Redesigning a nanobody against an S100 protein

The target is an S100 protein from an amniote, a member of a family of small calcium-binding proteins. The site is a largely hydrophobic surface formed by helices and their adjoining loops.

Target sequence: MTSPLEKALDAMVSTFHKYSGKEGDKFKLNKSELKELLTRELPSFLGKKTDEAALQKLMSNLDNNKDNEVDFQEYSVFLACIAMMCNDFFEGFPDKQPRKK

Starting nanobody: QVQLVESGGGLVQPGGRLRLSCAASGFDFSGSVMQWYRQSPGTERELVAAILVFFGLEDYGDSVKGRFTISRDNAKTTVYLEMNSLKPEDTATYYCSARINGVQYWGRGTQVTVSS

Structure prediction before any mutation:
Amino acid sequence: MTSPLEKALDAMVSTFHKYSGKEGDKFKLNKSELKELLTRELPSFLGKKTDEAALQKLMSNLDNNKDNEVDFQEYSVFLACIAMMCNDFFEGFPDKQPRKK
Amino acid sequence: QVQLVESGGGLVQPGGRLRLSCAASGFDFSGSVMQWYRQSPGTERELVAAILVFFGLEDYGDSVKGRFTISRDNAKTTVYLEMNSLKPEDTATYYCSARINGVQYWGRGTQVTVSS
């Protein structure tokens, strides 16, 4: 049996490849593939960033090496940033505020 | 030195709306996670909204999701909290917070009171 954490890692990796494999370089996300990934898999985090200009700016920020595509490393760092933001809500949710420690 | 200055609090009737602002300075705003917390007397602080400033991605506590919207203006290094459909239970001191490389900084807070 695959543990919940191992399943989460599998989902992270498989989601990247689901979208990167559609066209062009099958191991990088182009703008269209990234837009589709964000809108379908991470919609709750986008807020009002549903227009093309806002998604293009997000793509530009993800594309550290400026090759107009997002590789797996950039995608992974991006997800880690999201996870850290989510963790602040987890620590505060049960107790309704951040722990002092 | 990190500074976070909240404004926009006040007294509003149930169902009303307010917009809070947090002017930030003294740190790399784009590299931060900006947050709004709230605290009522006798309770612990509660995280209500957060934004990854660099990416513009947002998250919300369940009690405010759909009613509150966090946003930022990078040019003004300012974060906002638009509060709609306000309820008496939203009454609290609202604090702006920045998380920078794992360290959390706090503003002094602004009072929001929802009462008829």

Residues are numbered sequentially along each chain, without an antibody numbering scheme. The nanobody relies mainly on its second binding loop, CDR2, which covers the target's F45, L46, L62, F78, C81, I82, M85 and F89. All structures and outcomes here are computed predictions, and none has been tested in the laboratory. Mutations are always in the binder, and each trial is built on and compared with the best design so far, called the reference.

Trial 1 makes L52G and F54M in CDR2. The binder's L52 rests against the target's C81, I82 and M85, while its F54 touches the target's N61 and hydrogen-bonds to it through the backbone. Computed binding goes down sharply, and the model cannot place the variant reliably. Glycine removes a hydrophobic side chain and loosens the loop, a plausible cause, although the methionine may contribute.

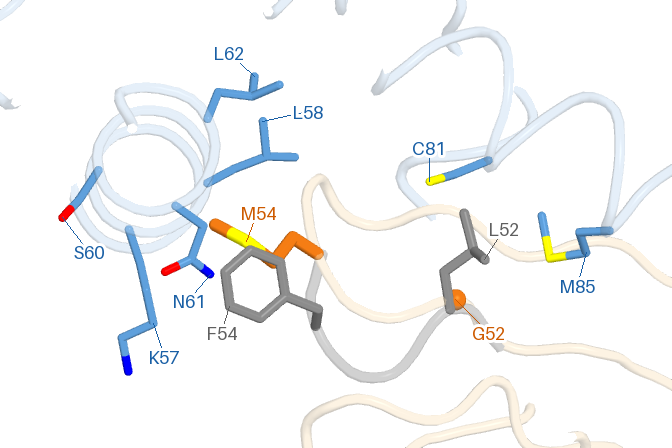
L52G and F54M, overlaid on the reference pose near target N61, C81 and M85, with old side chains in gray, new ones in orange and target residues in blue. Here and below, any dashes link polar atoms that lie close in one sampled model; the text follows the consensus of the predictions, so the two can differ.

Trial 2 combines L57K with E58I. The binder's L57 lies among the target's F45, L46, F78 and I82, and its E58 shares a main-chain hydrogen bond with target F45. The result is a predicted loss, with no dependable pose. Lysine would bring a charge into an oily pocket, and the branched isoleucine might disturb the neighboring backbone.

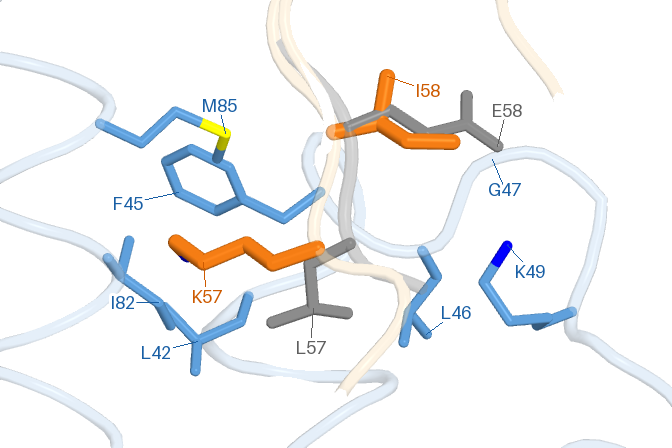
L57K and E58I, overlaid on the reference pose near target F45, L46 and I82.

Trial 3 tests F54H and F55M. Both phenylalanines touch the target's N61, and F55 also reaches its L62, F78 and C81. By the model, this variant is much less likely to bind, and its position is uncertain. A flexible methionine may fill the space less well than a flat ring, but its effect cannot be separated from that of the histidine.

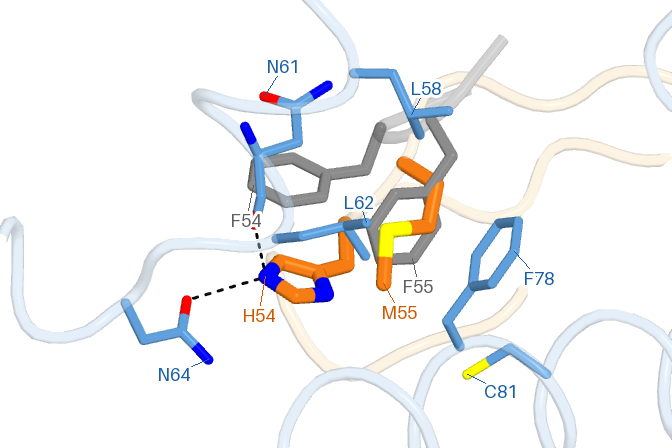
F54H and F55M beside target N61, L62, F78 and C81.

Trial 4 pairs F55Y, at the ring lying against target N61, L62, F78 and C81, with D59N, at an aspartate touching target F45, M85 and F89. Computed binding goes up, and the variant becomes the reference. Y55 keeps the target's L62, F78 and C81 and trades N61 for L58, while N59 retains the aspartate's partners. Tyrosine preserves the ring, and asparagine removes a charge from a nonpolar patch with little change in size. Either could explain the gain.

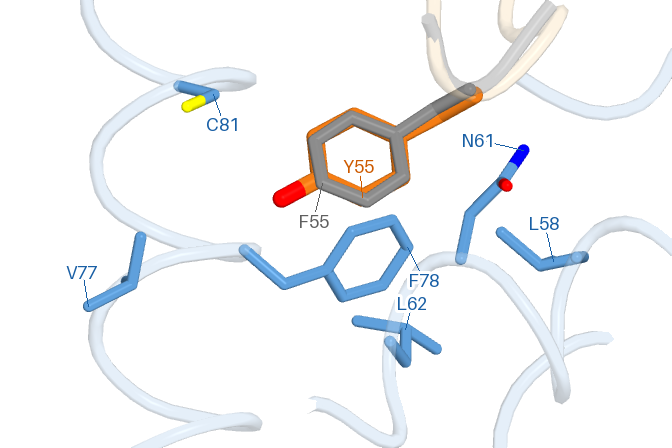
F55Y among target L58, N61, L62, F78 and C81.

Trial 5 changes the same positions with Y55L and N59W. The tyrosine contacts target L58, L62, F78 and C81, and the asparagine contacts target F45, M85 and F89. The variant is far inferior by the score and has no well-defined placement. Both replacements are hydrophobic, so shape is the likelier problem: leucine lacks the ring's breadth, and tryptophan may be too large.

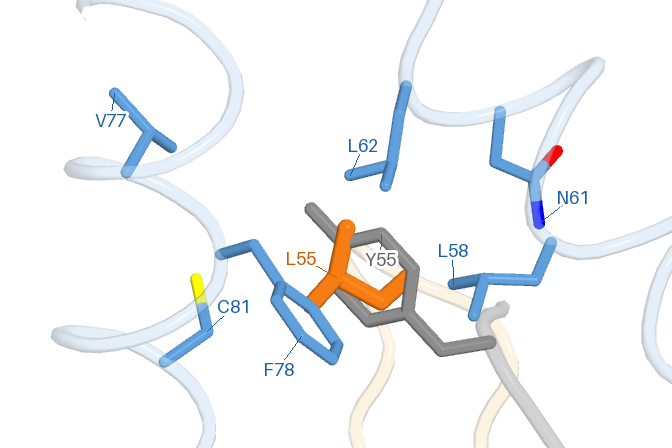
Y55L beside target L58, L62, F78 and C81.

Trial 6 introduces F54R and Y55P, replacing the ring beside target N61 and the ring against target L58, L62, F78 and C81. A large predicted loss follows, without a trustworthy pose. Proline both removes the aromatic surface and constrains the backbone, which may reshape the loop.

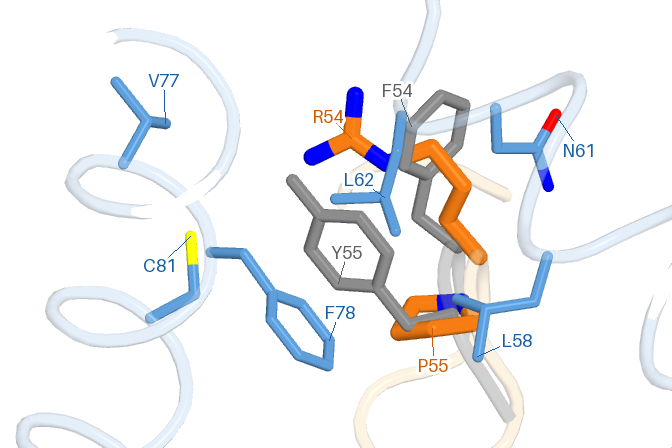
F54R and Y55P, overlaid on the reference pose near target L58, N61, L62 and F78.

Trial 7 makes F54Y and Y55S, again altering the contacts with target N61 and the hydrophobic patch around target F78. Computed binding falls steeply, and the model settles on no clear arrangement. Serine is probably too small and polar to cover the patch, and a tyrosine one position earlier does not appear to compensate.

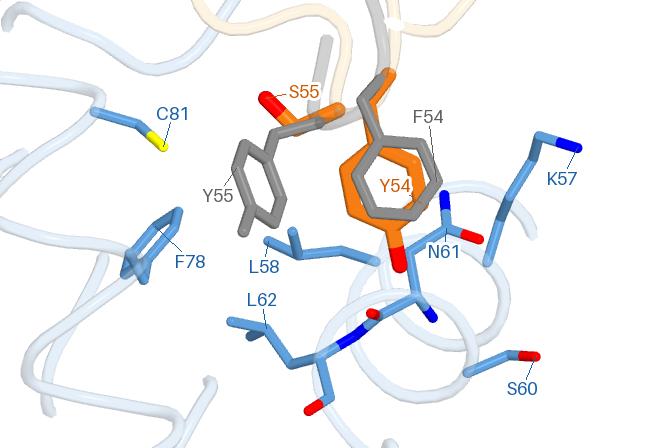
F54Y and Y55S, overlaid on the reference pose near target L58, N61, L62 and F78.

Trial 8 brings in E58W and N59L. The glutamate's backbone bonds to target F45, and the asparagine touches target F45, M85 and F89. The model finds the variant much less likely to bind. W58 only grazes the target's F45 and M85, and the backbone bond is gone. L59 keeps the asparagine's partners and adds target C86. The lost bond may outweigh that extra contact, suggesting that a side-chain change can upset a main-chain interaction.

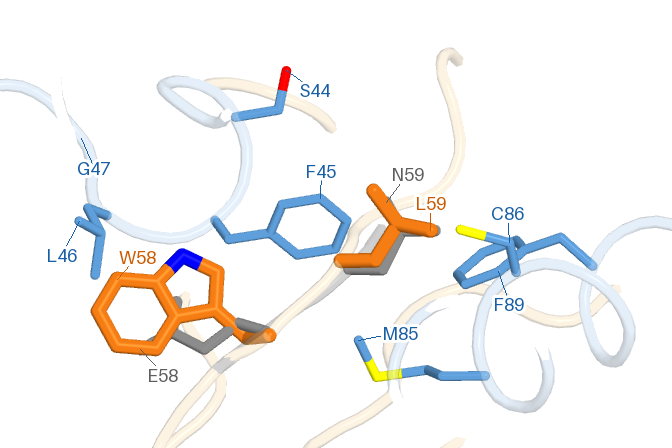
E58W and N59L near target F45, M85, C86 and F89.

Trial 9 combines Y55F, at the ring against target L58, L62, F78 and C81, with L57K, at the leucine among target F45, L46, F78 and I82. The predicted loss is large, and the pose is unresolved. Phenylalanine at 55 was compatible with a defined pose in the starting design, so suspicion falls mainly on the lysine, whose charge would be costly to bury.

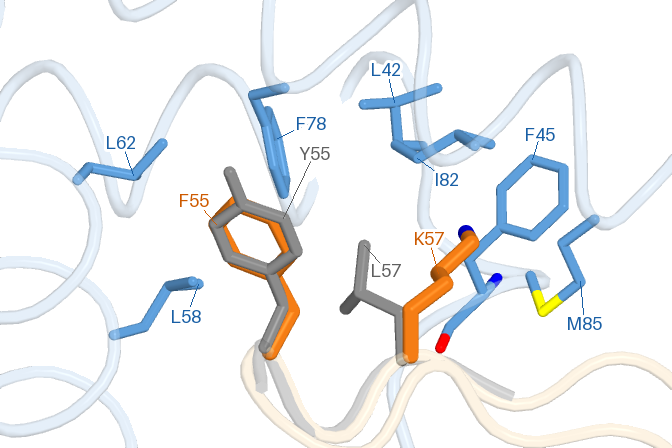
Y55F and L57K, overlaid on the reference pose near target F45, L58, F78 and I82.

Trial 10 joins E58I, at the backbone link to target F45, to R99F in CDR3. In the reference, R99 lies against the target's D88 and forms salt bridges with its D88 and E91. This variant is much worse by the score and cannot be positioned with confidence. Phenylalanine offers those acidic residues no hydrogen bond, though E58I, also present in trial 2, may share the blame.

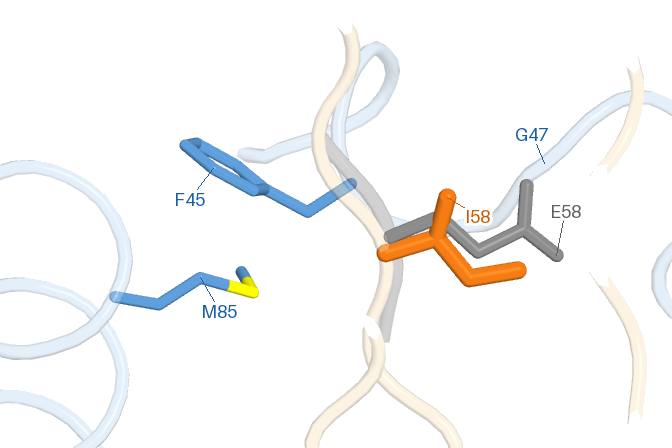
E58I near target F45, G47 and M85.

Trial 11 makes R99H and Q104H in CDR3. The arginine pairs with target D88 and E91, whereas the glutamine has no consistent partner. The outcome is a predicted gain, and both histidines enter the reference. H99 hydrogen-bonds to the target's D88, and H104 rests against its P94. The salt bridges thus seem dispensable in this setting. Rings often sit well against proline, so the new contact may help, but neither mutation is tested alone.

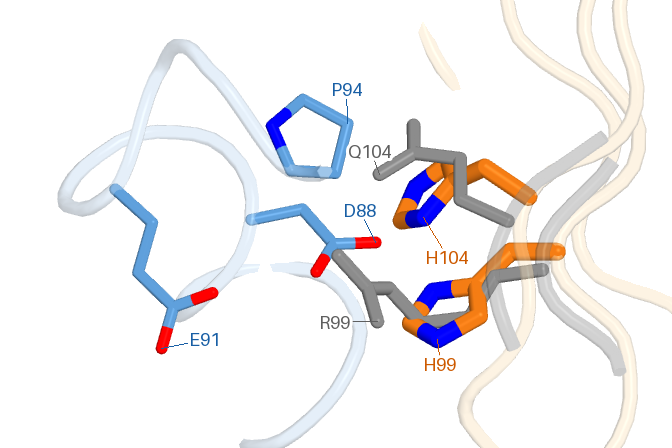
R99H and Q104H with target D88, E91 and P94.

Trial 12 tests V33T in CDR1 and L57M in CDR2. The valine contacts target M85, and the leucine occupies the pocket of target F45, L46, F78 and I82. The variant is superior by the score, so both mutations are carried forward. T33 only brushes the target's M85, and M57 keeps the leucine's partners. The contacts do not explain the gain, although a flexible, uncharged methionine may fit the pocket more comfortably.

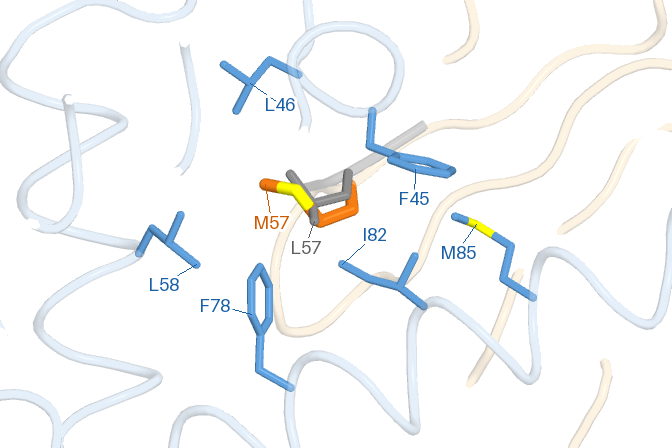
L57M among target F45, L46, F78 and I82.

Trial 13 pairs Y55P with E58K, changing the ring against target L58, L62, F78 and C81 and the residue bonded to target F45. Computed binding drops heavily, and no reliable pose emerges. As in trial 6, proline may strip away packing and distort the loop. The charge reversal at 58 cannot be judged separately.

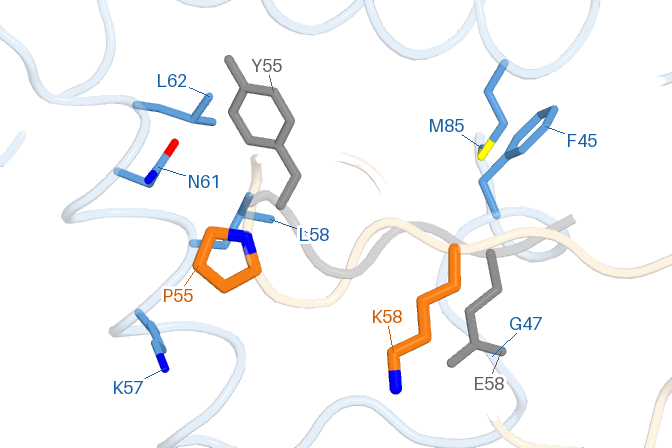
Y55P and E58K near target F45, L58, N61 and L62.

Trial 14 makes F54E and Y55G, removing the rings that meet target N61 and the patch around target F78. By the model, the variant is far less likely to bind. The loop sits differently: E54 forms a salt bridge with the target's K57, and G55 merely skims the target's A54. The binder's L52 and V53 gain target F78 and L58, respectively, and its M57 gains a backbone bond to target F45. However, M57 loses target L46, and both L52 and N59 lose target M85. The new contacts apparently cannot replace the lost hydrophobic packing.

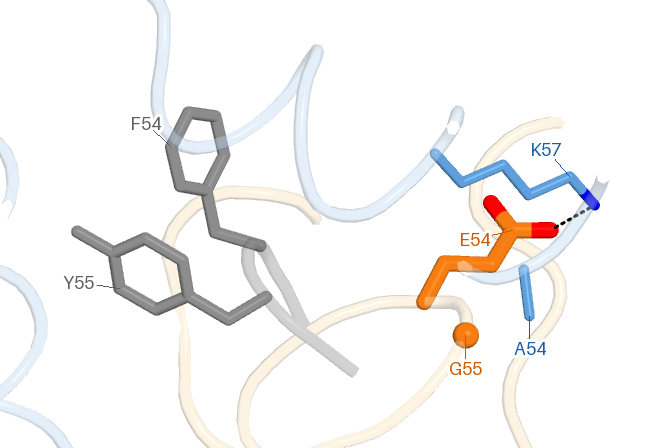
F54E and Y55G near target A54 and K57, with the reference binder overlaid on the new pose.

Trial 15 introduces L52W and F54S. The leucine sits against target C81, I82 and M85, and the phenylalanine against target N61. The result is a large predicted loss, with the binder's placement left uncertain. Tryptophan may crowd the helix where glycine left a gap, though both of those variants also change position 54.

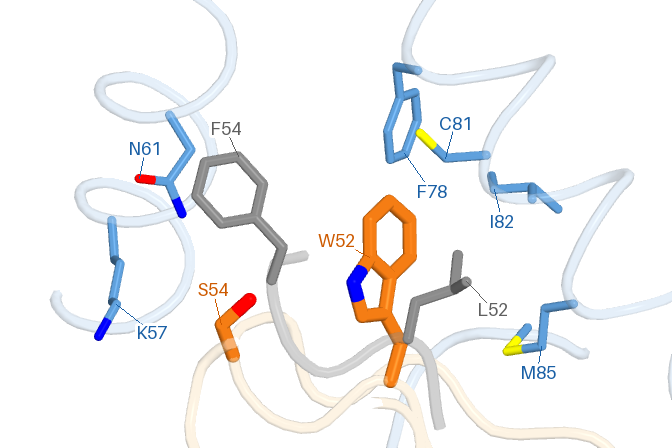
L52W and F54S near target N61, C81, I82 and M85.

Trial 16 combines F54L, beside target N61, with Y55F, against target L58, L62, F78 and C81. Computed binding goes down. L54 preserves both the contact and the backbone bond with the target's N61, while F55 keeps the tyrosine's partners and also touches that N61. The contacts leave the loss unexplained; the missing ring at 54 or the missing hydroxyl at 55 could matter.

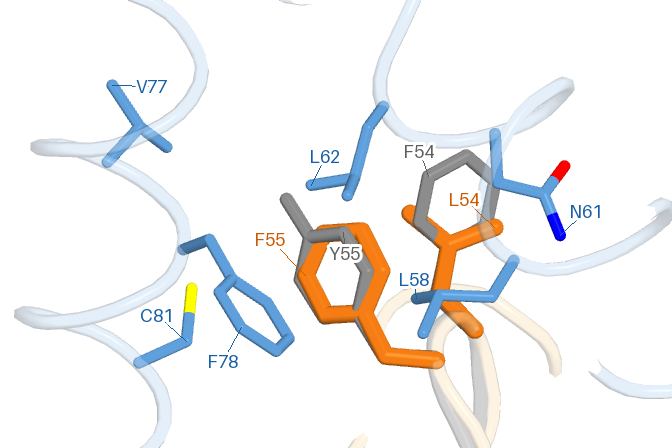
F54L and Y55F among target L58, N61, L62, F78 and C81.

Trial 17 tests A50S and L52Y. The alanine touches target M85 and F89, and the leucine touches target C81, I82 and M85. The variant is markedly inferior by the score. S50 retains its partners, but Y52 keeps only target C81. The binder's N59 also loses target M85, while its Y55 gains target N61. The larger ring probably displaces the loop from the helix, and serine adds polarity to a nonpolar spot.

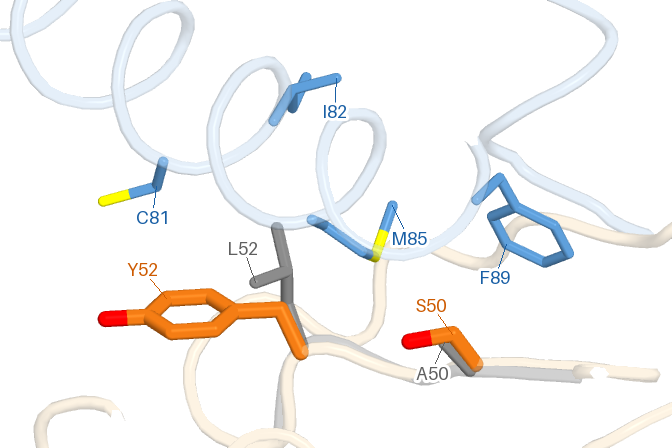
A50S and L52Y beside target C81, I82, M85 and F89.

Trial 18 makes T33W and I51Q, at residues that each touch target M85 only lightly. Computed binding falls a long way. W33 now lies against the target's M84, and Q51 remains in faint contact with its M85. These contacts give no clear reason for the loss. A bulky tryptophan, or a polar residue where isoleucine usually faces the nanobody's core, might disturb the support for CDR2.

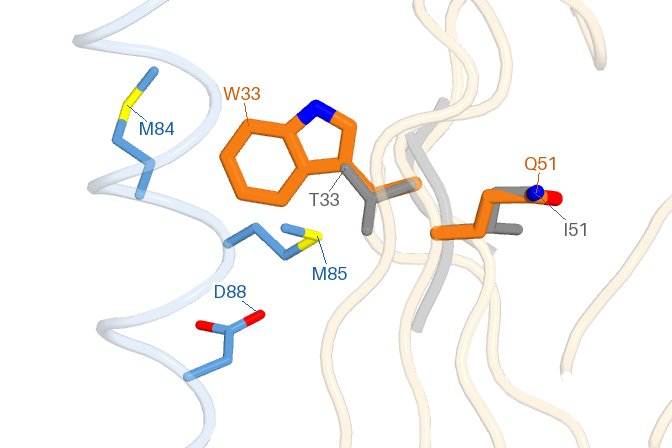
T33W and I51Q near target M84, M85 and D88.

The best design is the one from trial 12, which carries V33T, F55Y, L57M, D59N, R99H and Q104H. It is far superior to the start by the score, although its predicted interface is only moderately confident. Its framework also contributes: binder Y37 meets target P94, binder R45 meets target F93, and binder W106 touches both.

Final nanobody: QVQLVESGGGLVQPGGRLRLSCAASGFDFSGSTMQWYRQSPGTERELVAAILVFYGMENYGDSVKGRFTISRDNAKTTVYLEMNSLKPEDTATYYCSAHINGVHYWGRGTQVTVSS

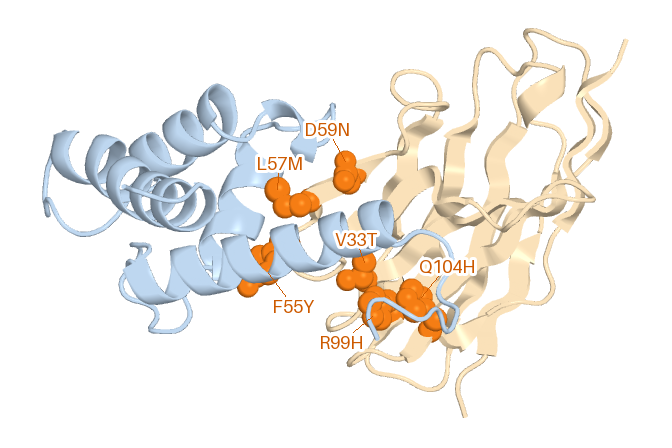
The final complex, with the target in pale blue, the binder in pale orange and the side chains that differ from the start as orange spheres.

Because the mutations come in pairs, preferences at single positions remain inferences. The predictions favor a CDR2 that fits the target's hydrophobic surface closely. They point to leucine at binder position 52 against target C81, I82 and M85, an aromatic ring at 55, tyrosine in the best design, against target L58, L62, F78 and C81, and methionine or leucine at 57 in the pocket around target F45. They also favor keeping the binder's F54 and E58, with their backbone bonds to target N61 and F45, and a small A50 and compact, neutral N59 over target M85 and F89. At the edge, the favored design offers target D88 hydrogen bonds from Q35 and H99, and sets H104 against target P94. The predictions argue against lysine at 57, loss of the ring at 55, glycine or large rings at 52, and added bulk at 33, 58 or 59. On this target, they favor modest changes that preserve the shape and packing of CDR2.